A binder for this site on PTS sugar transporter subunit IIA faces a mixed chemical problem. Hydrophobic side chains lie among lysines and arginines, so it must cover nonpolar surface while leaving charged groups either a partner or access to water.

Target sequence: MKKSTKLYDKICNSVVKLNIRSKTKSGVLKELVSLLQMGPNAKDILLKTLIKREKMGSTGVGKGIAIPHARTLLVKEFELIIGLSRNGVTFDSFDGKPVYLFFLLIAPPQETSNSYLITLGKVAELAKGIAKDGRLFKVRQEKEFLEIIREIEEKSK

Starting minibinder, 67 residues: DGGFKIALFLKDKKTGFQVVAYENKKRYRLQILNKNDTILEQFIFPKSEQMKMSAVLSEYIQQFLEA

Predicted starting complex, target first:
């Protein structure tokens, strides 16, 4: 049993979009939310919640990575969406640089599995490895993306 | 201690910089520590302020990445 297989397993069951088109903060959040399986009214409410969270301090944590996150009654369980932008997004990141890789984390206010903060920590740890490795920013296929994630997570011990 | 459980733990192996988030039924506790486990900063938030907690946490996650 290894912690690396848990995050990798969550990523394998998530939606990964390797061709994010938006160039603005609100645009990329809307594009990521569009990938969730929920009605348009729910998507609009979630988008507004994510924008409200961003206004309290950017989730662009540097090194080309952002971890937009929120708790909402609109989901019953933890959800993870991953996006890659080749051209970069102006996201008000803490380092003042564009963001290319997005991890959207959404959970209900009360969870049965305690996934939200645990996964946020695992994503932050992975993000450090991703930035050091560098390959993930150039992938074109989901299979390659997933393989590199697995390699980085195994190495981060 | 009020039943706090560790929910997030980050430690940079080179510098020993640590970010730790705890939670119980009512509150979050966020601690920033050095390599000697000295608490450099501590924050406590009620659960109703989870957005404020996560905003502060994100600033320290950025510092973890930069370490």
């Amino acid at each position: 049993m290894k912690k690396s297989t848990k995050l990798y397993d969550k990523i394998c069951n998530s939606v990964v979009k390797l061709n994010i088109r938006s160039k603005t903060k609100s645009g990329v959040l809307k594009e990521l939310v569009s990938l969730l399986q929920m009605g348009p009214n729910a998507k609009d409410i979630l988008l507004k919640t994510l924008i409200k969270r961003e206004k309290m301090g950017s989730t662009g944590v540097g090194k080309g990575i952002a971890i937009p996150h929120a708790r909402t009654l609109l989901v019953k369980e933890f959800e993870l969406i991953i996006g890659l932008s080749r051209n970069g997004v102006t996201f008000d990141s803490f380092d003042g640089k564009p963001v290319y890789l997005f991890f959207l984390l959404i959970a209900p206010p009360q969870e049965t599995s305690n996934s939200y903060l645990i996964t946020l920590g695992k994503v932050a740890e992975l993000a450090k490895g991703i930035a050091k490795d560098g390959r993930l920013f150039k992938v074109r296929q989901e299979k390659e993306f997933l393989e590199i994630i697995r390699e980085i997570e195994e190495k981060s011990k | 201690d009020g039943g706090f459980k560790i929910a997030l733990f980050l430690k940079d192996k080179k510098t020993g910089f640590q970010v730790v988030a705890y939670e119980n039924k009512k509150r979050y506790r966020l601690q920033i520590l050095n390599k000697n486990d000295t608490i450099l900063e501590q924050f406590i938030f009620p659960k109703s302020e989870q957005m404020k907690m996560s905003a502060v946490l994100s600033e320290y996650i950025q510092q973890f990445l930069e370490a």

All structures and binding outcomes here are predictions, with no experiment behind them. Each round alters the running best, and its substitutions carry forward only if they improve on it.

## Round 1: E23D

Binder E23, on the second strand, grazes target L117. E23D is evaluated for its effect on binding, and the predicted call is neutral. D23 lightly touches target N114 and L117, which suggests that a shorter acid is tolerated at this edge. The starting design remains the running best.

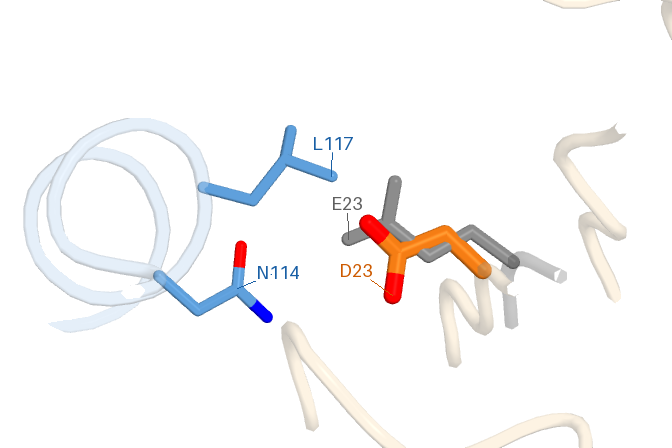
E23D beside target N114 and L117, with the old side chain gray, the new one orange and target residues blue. Dashes in these pictures mark polar contacts in a single prediction; only those that persist from model to model count as bonds in the text.

## Round 2: A55K

A55, in the binder's helix, rests against target M56. A55K is predicted to weaken binding greatly. No reliable bound arrangement emerges, perhaps because a long, charged lysine cannot fit where a methyl group sits.

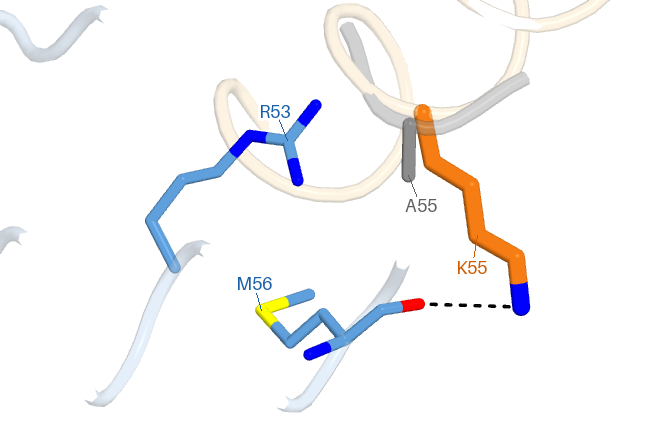
A55K with target R53 and M56.

## Round 3: E23Q/S54A

Binder E23 skims target L117, while helix residue S54 hydrogen-bonds to target R53 and H69. Against the running best, E23Q/S54A likely loses on predicted binding, by a wide margin. The binder cannot be placed with confidence. Losing the serine hydroxyl is a plausible cause, though E23Q may contribute.

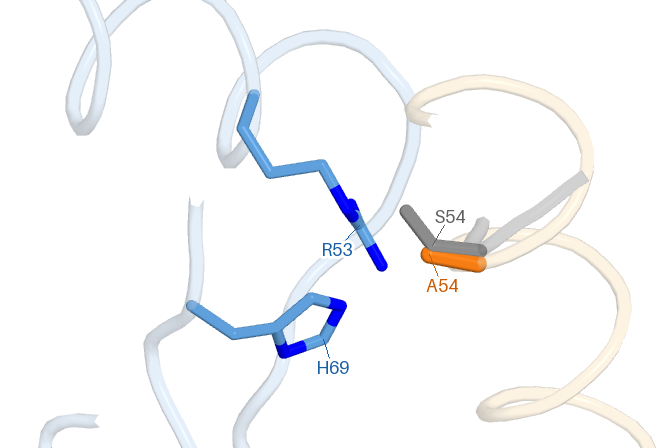
S54A overlaid on the earlier pose, with target R53 and H69.

## Round 4: D12G/S54Q

D12, on the binder's first strand, forms a salt bridge with target K128, and binder S54 bonds to target R53 and H69. D12G/S54Q is evaluated, and the computed call is strongly unfavorable. The complex is too uncertain to interpret. Glycine removes a charge and glutamine may be too long for serine's bonds, so either could be responsible.

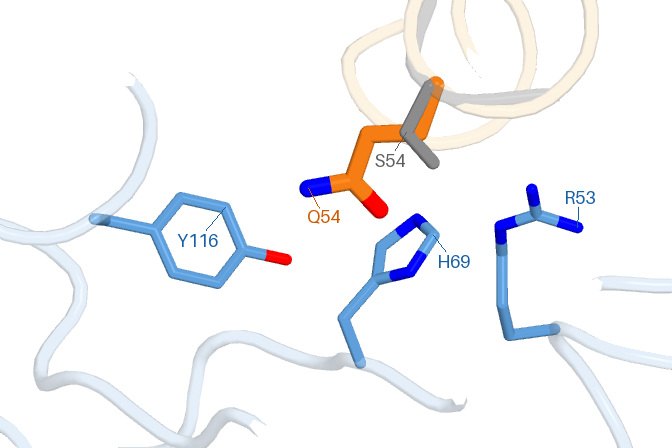
S54Q overlaid on the earlier pose, with target R53, H69 and Y116.

## Round 5: S58Y/L65F

In the binder's helix, S58 hydrogen-bonds to target R53, and L65 lies against target V61 and K128. S58Y/L65F sharply weakens predicted binding. No dependable pose is found. Either aromatic ring might crowd the helix away from the target.

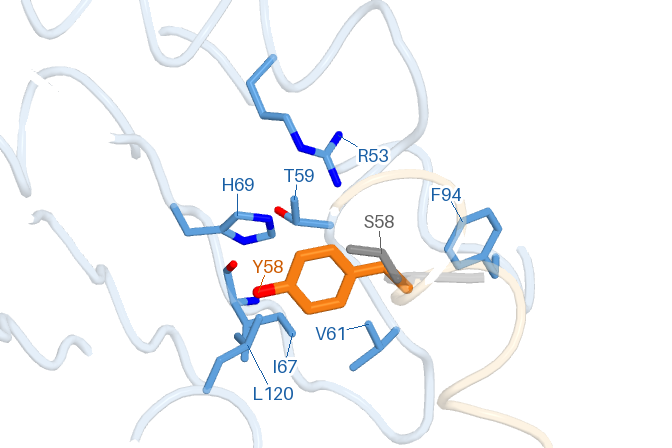
S58Y overlaid on the earlier pose, with target residues including R53, H69 and F94.

## Round 6: L65R

Binder L65 offers a nonpolar surface to target V61 and K128. Against the running best, L65R is expected to lose heavily on binding. Its contacts cannot be established, but a positive charge near target K128 probably suits this spot poorly.

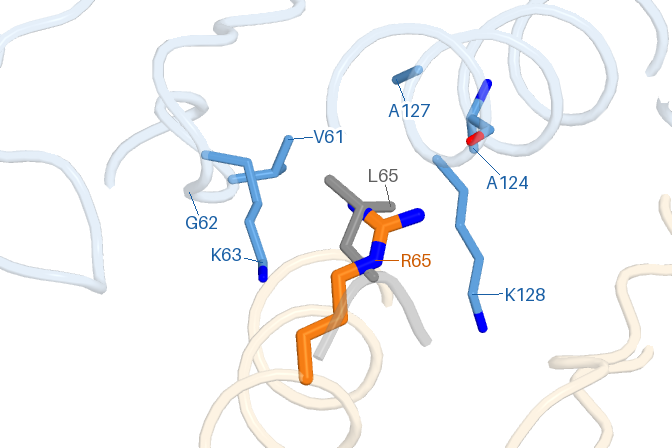
L65R overlaid on the earlier pose, with target residues including V61, K63 and K128.

## Round 7: D12W/F64Q

Binder D12 pairs with target K128, while helix residue F64 contacts target E125 and K128 and makes a backbone hydrogen bond to the latter. For D12W/F64Q, the predicted call on binding is strongly unfavorable. No trustworthy complex results. Removing both an acid and an aromatic ring around one lysine may be costly, though their shares are unknown.

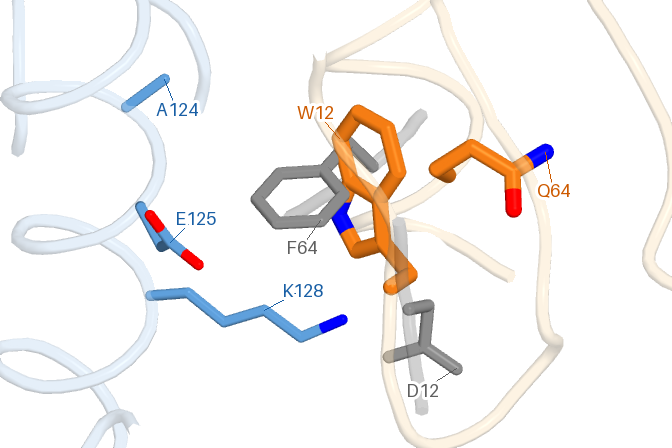
D12W/F64Q overlaid on the earlier pose, with target A124, E125 and K128.

## Round 8: E23P

Binder E23 makes only glancing contact with target L117. E23P is predicted to weaken binding severely, and the binder's placement becomes uncertain. Since aspartate is tolerated here, the likely problem is the backbone: proline lacks an amide hydrogen and can distort a strand.

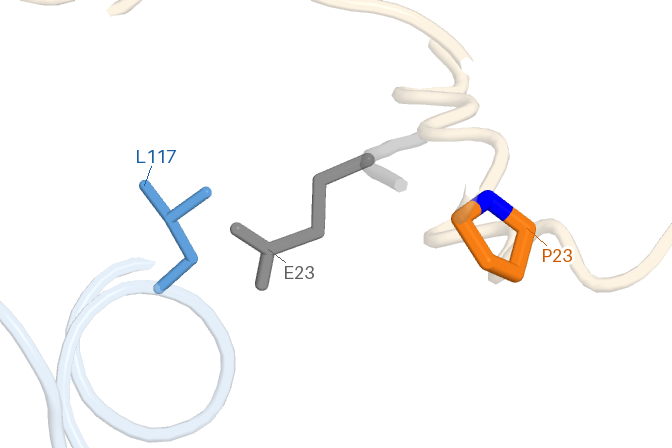
E23P overlaid on the earlier pose, with target L117.

## Round 9: E23T/L57F

Binder E23 brushes target L117, and helix residue L57 brushes target L117 and L120. Against the running best, E23T/L57F likely loses a great deal of predicted binding. T23 grazes target N114, and binder S54 gains packing with target R53. F57 settles against target L120, which binder I61 no longer contacts. The ring may displace a useful neighbor, but its effect is not isolated.

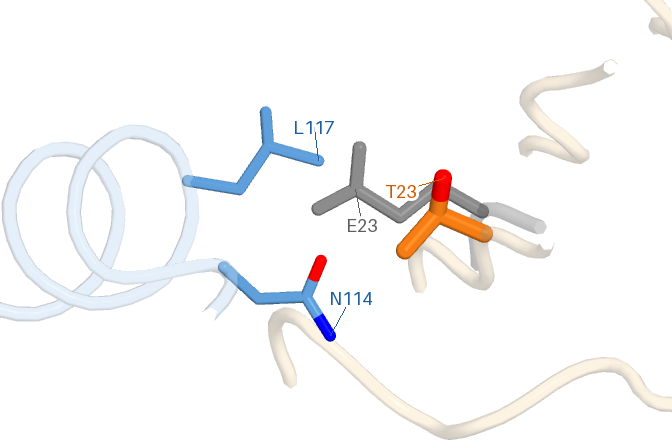
E23T with target N114 and L117.

## Round 10: E23Y/L65E

Binder E23 just reaches target L117, and binder L65 leans on target V61 and K128. E23Y/L65E is evaluated, and the computed call is strongly unfavorable. No clear pose emerges. Designs with either charge at position 65 fare poorly, suggesting a need for nonpolar character, although tyrosine may also matter here.

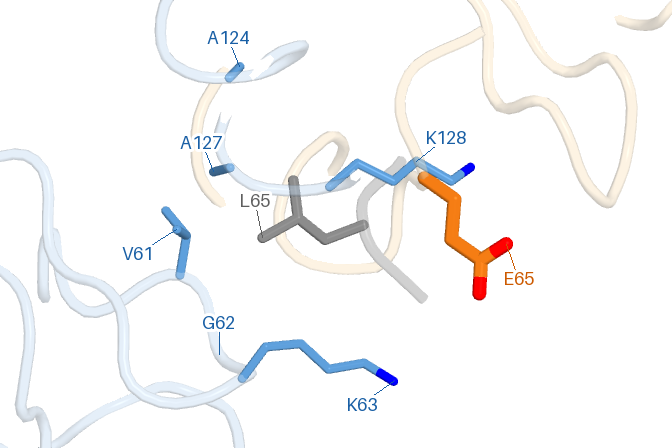
L65E overlaid on the earlier pose, with target residues including V61, K63 and K128.

## Round 11: A7R/L10W

On the binder's first strand, A7 touches target L117 and shares a backbone hydrogen bond with target I118. Binder L10 covers target G121, A124 and E125. A7R/L10W greatly weakens modelled binding, leaving no reliable complex. The strand probably lies too close to the target helix for one or both larger side chains.

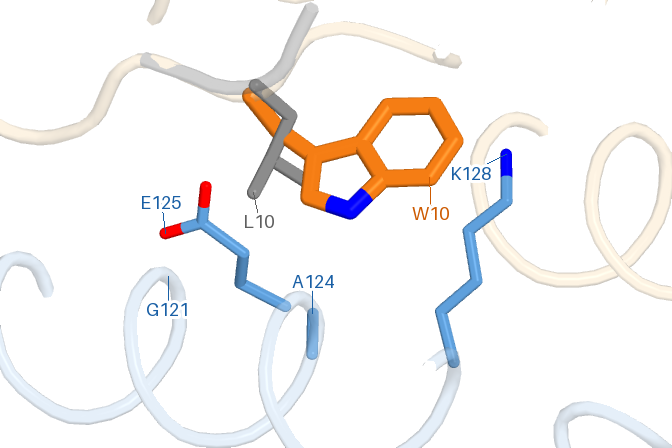
L10W overlaid on the earlier pose, with target G121, A124, E125 and K128.

## Round 12: S58G

Binder S58 hydrogen-bonds to target R53. Against the running best, S58G is predicted to lose badly on binding. The bound geometry is unresolved. Glycine removes the hydroxyl and tends to loosen helices, and both effects may contribute.

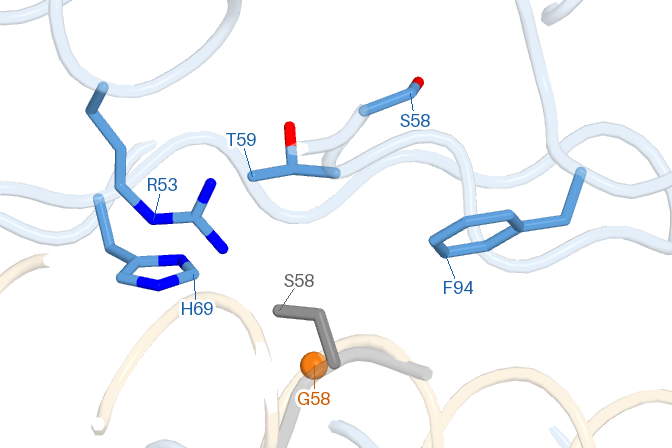
S58G overlaid on the earlier pose, with target residues including R53, H69 and F94.

## Round 13: E59K/F64W

In the binder's helix, E59 rests on target F94, and F64 on target E125 and K128. E59K/F64W is evaluated for binding, and the predicted call is favorable. It becomes the running best.

W64 keeps the old contacts, including the backbone hydrogen bond, and adds target A124, which binder I61 gives up. K59 only grazes target F94. Binder Q50, S54 and E66 gain packing with target Y116, R53 and K63, respectively. The larger ring may cover the target helix better, and lysine may suit the nearby target D95, but neither substitution can be credited alone.

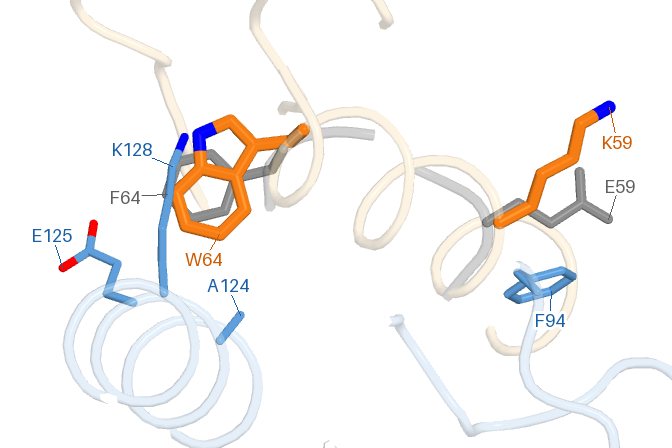
E59K/F64W with target F94, A124, E125 and K128.

## Round 14: K52F/S58P

Binder helix residue K52 lies against target M56, and binder S58 bonds to target R53. K52F/S58P is expected to weaken binding greatly. F52 finds no consistent partner, while P58 makes only faint contacts, including target R53, H69 and F94. Elsewhere, binder M53 gains target H69 and binder Q50 loses target Y116. Proline plausibly distorts the helix, though F52 may share the blame.

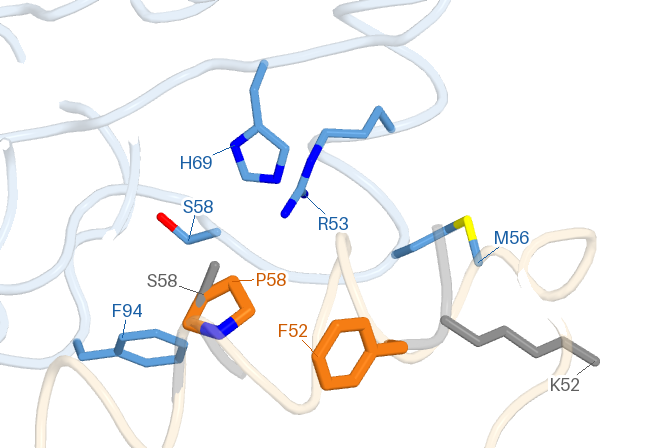
K52F/S58P with target R53, M56, S58, H69 and F94.

## Round 15: L57N/K59R

Binder L57 lightly touches target L117 and L120, and binder K59 skims target F94. Against the running best, L57N/K59R likely loses on predicted binding, and by a lot. No pose is reliable enough to show why. Arginine preserves the charge, so suspicion falls more on polar asparagine in a nonpolar setting.

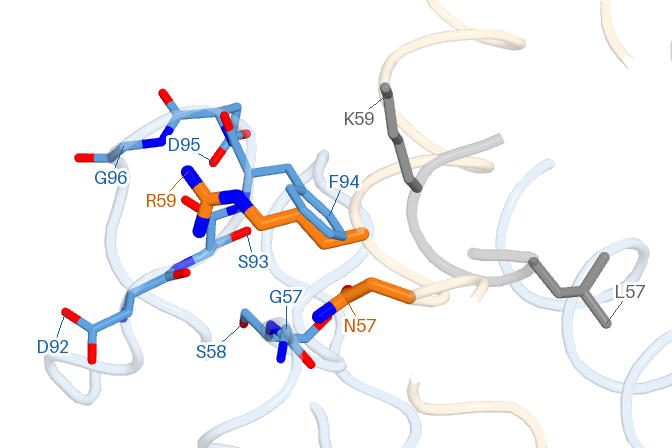
L57N/K59R overlaid on the earlier pose, with target residues including D92, F94 and D95.

## Round 16: Q50E

Q50, early in the binder's helix, rests against target Y116 and hydrogen-bonds to it. Q50E is evaluated, and the computed call on binding is favorable. It joins E59K/F64W in the running best.

E50 still contacts target Y116, and now packs and forms a salt bridge with target R71 while hydrogen-bonding to target Q110. Binder I61 regains target A124, while binder L8 and S54 lose packing with target L120 and R53, respectively. Glutamate is nearly the same shape as glutamine, so charge pairing is the likely source of the gain.

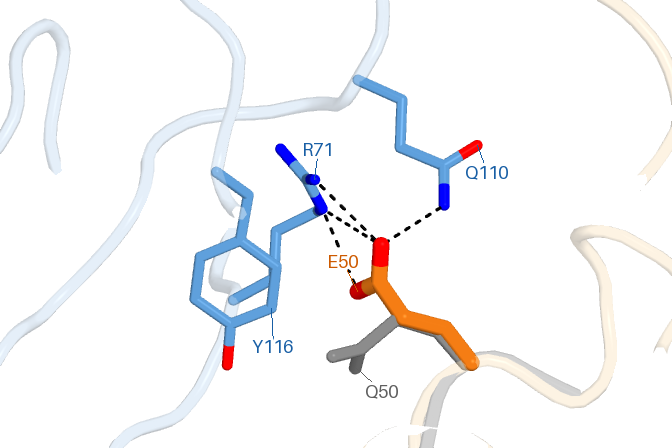
Q50E with target R71, Q110 and Y116.

## Round 17: L10I/E23R

Binder L10 covers target G121, A124 and E125, and binder E23 now hydrogen-bonds to target S115. L10I/E23R weakens predicted binding. I10 loses target A124. R23 bonds to target N114 and the backbone of E111 and S113, but sits near the positive target R71. Binder Y28, K47 and E50 all lose target Q110. Repulsion and lost contacts may together outweigh the new bonds.

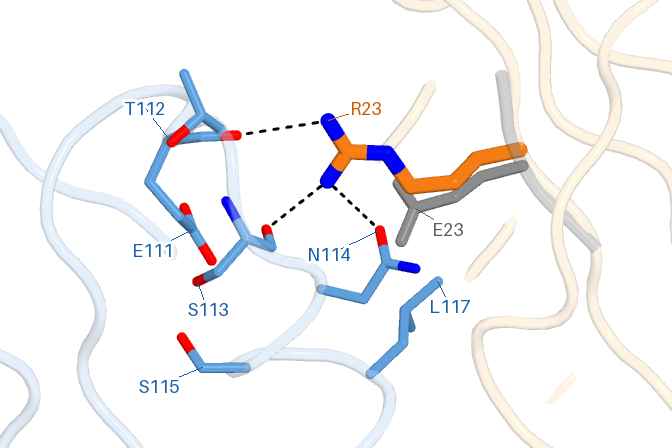
E23R with target residues including E111, S113, N114 and S115.

## Round 18: L8I

L8, on the binder's first strand, sits against target L117 and G121. Against the running best, L8I likely ties on predicted binding, and it is not kept. I8 retains both contacts, although binder A7, E23 and I61 lose interactions with target I118, S115 and L120, respectively. The contacts do not explain why these losses cost so little.

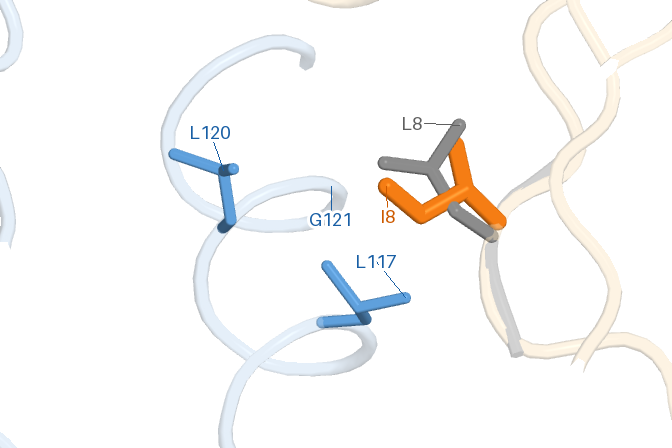
L8I with target L117, L120 and G121.

## Round 19: L10F/E23D

Binder L10 lies over target G121, A124 and E125, and binder E23 bonds to target S115. For L10F/E23D, the predicted call is strongly unfavorable. D23 contacts target L117 and forms a salt bridge with target R71, but F10 has no stable partner. Binder A7 loses its backbone bond and binder L8 its packing. The ring probably pries the strand away, although E23D was neutral only in an earlier design.

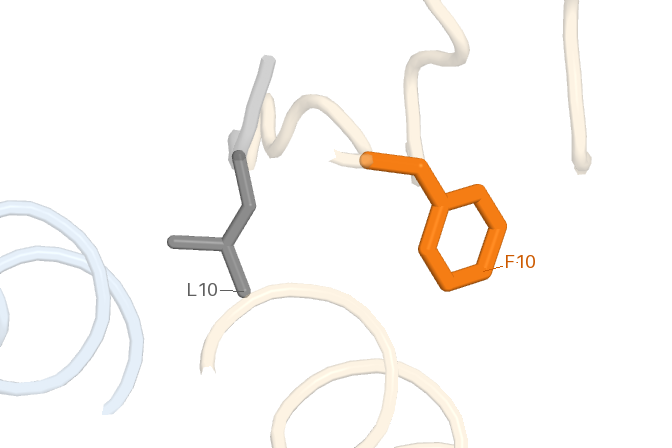
L10F with the old binder laid onto the new pose, and no target residue near enough to draw.

## What the target wants

The overall best design is Q50E/E59K/F64W, which has a confidently modelled interface and is predicted to bind far better than the start.

Final sequence: DGGFKIALFLKDKKTGFQVVAYENKKRYRLQILNKNDTILEQFIFPKSEEMKMSAVLSKYIQQWLEA

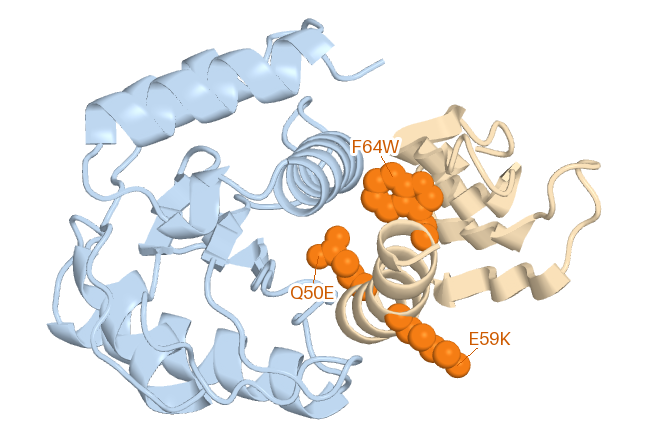
The final complex, with the target pale blue, the binder pale orange and side chains changed from the start as orange spheres.

The predictions favor a binder helix that combines polar partners with nonpolar cover. An acid at binder position 50 meets target R71, serines at 54 and 58 bond to target R53, and a small residue at 55 fits against target M56. Hydrophobic binder residues M51, M53, I61 and L65 supply packing. Tryptophan at 64 covers target A124, E125 and K128, and is favored in combination with lysine at 59.

On the binder's first strand, the predictions favor keeping a small residue at 7, leucine or isoleucine at 8, leucine at 10 and an acid at 12 facing target K128, though only position 8 is tested alone. They argue against proline in the second strand or helix, lysine at 55, glycine at 58 and charge at 65. More tentatively, they also disfavor aromatic bulk at binder positions 10, 57 and 58.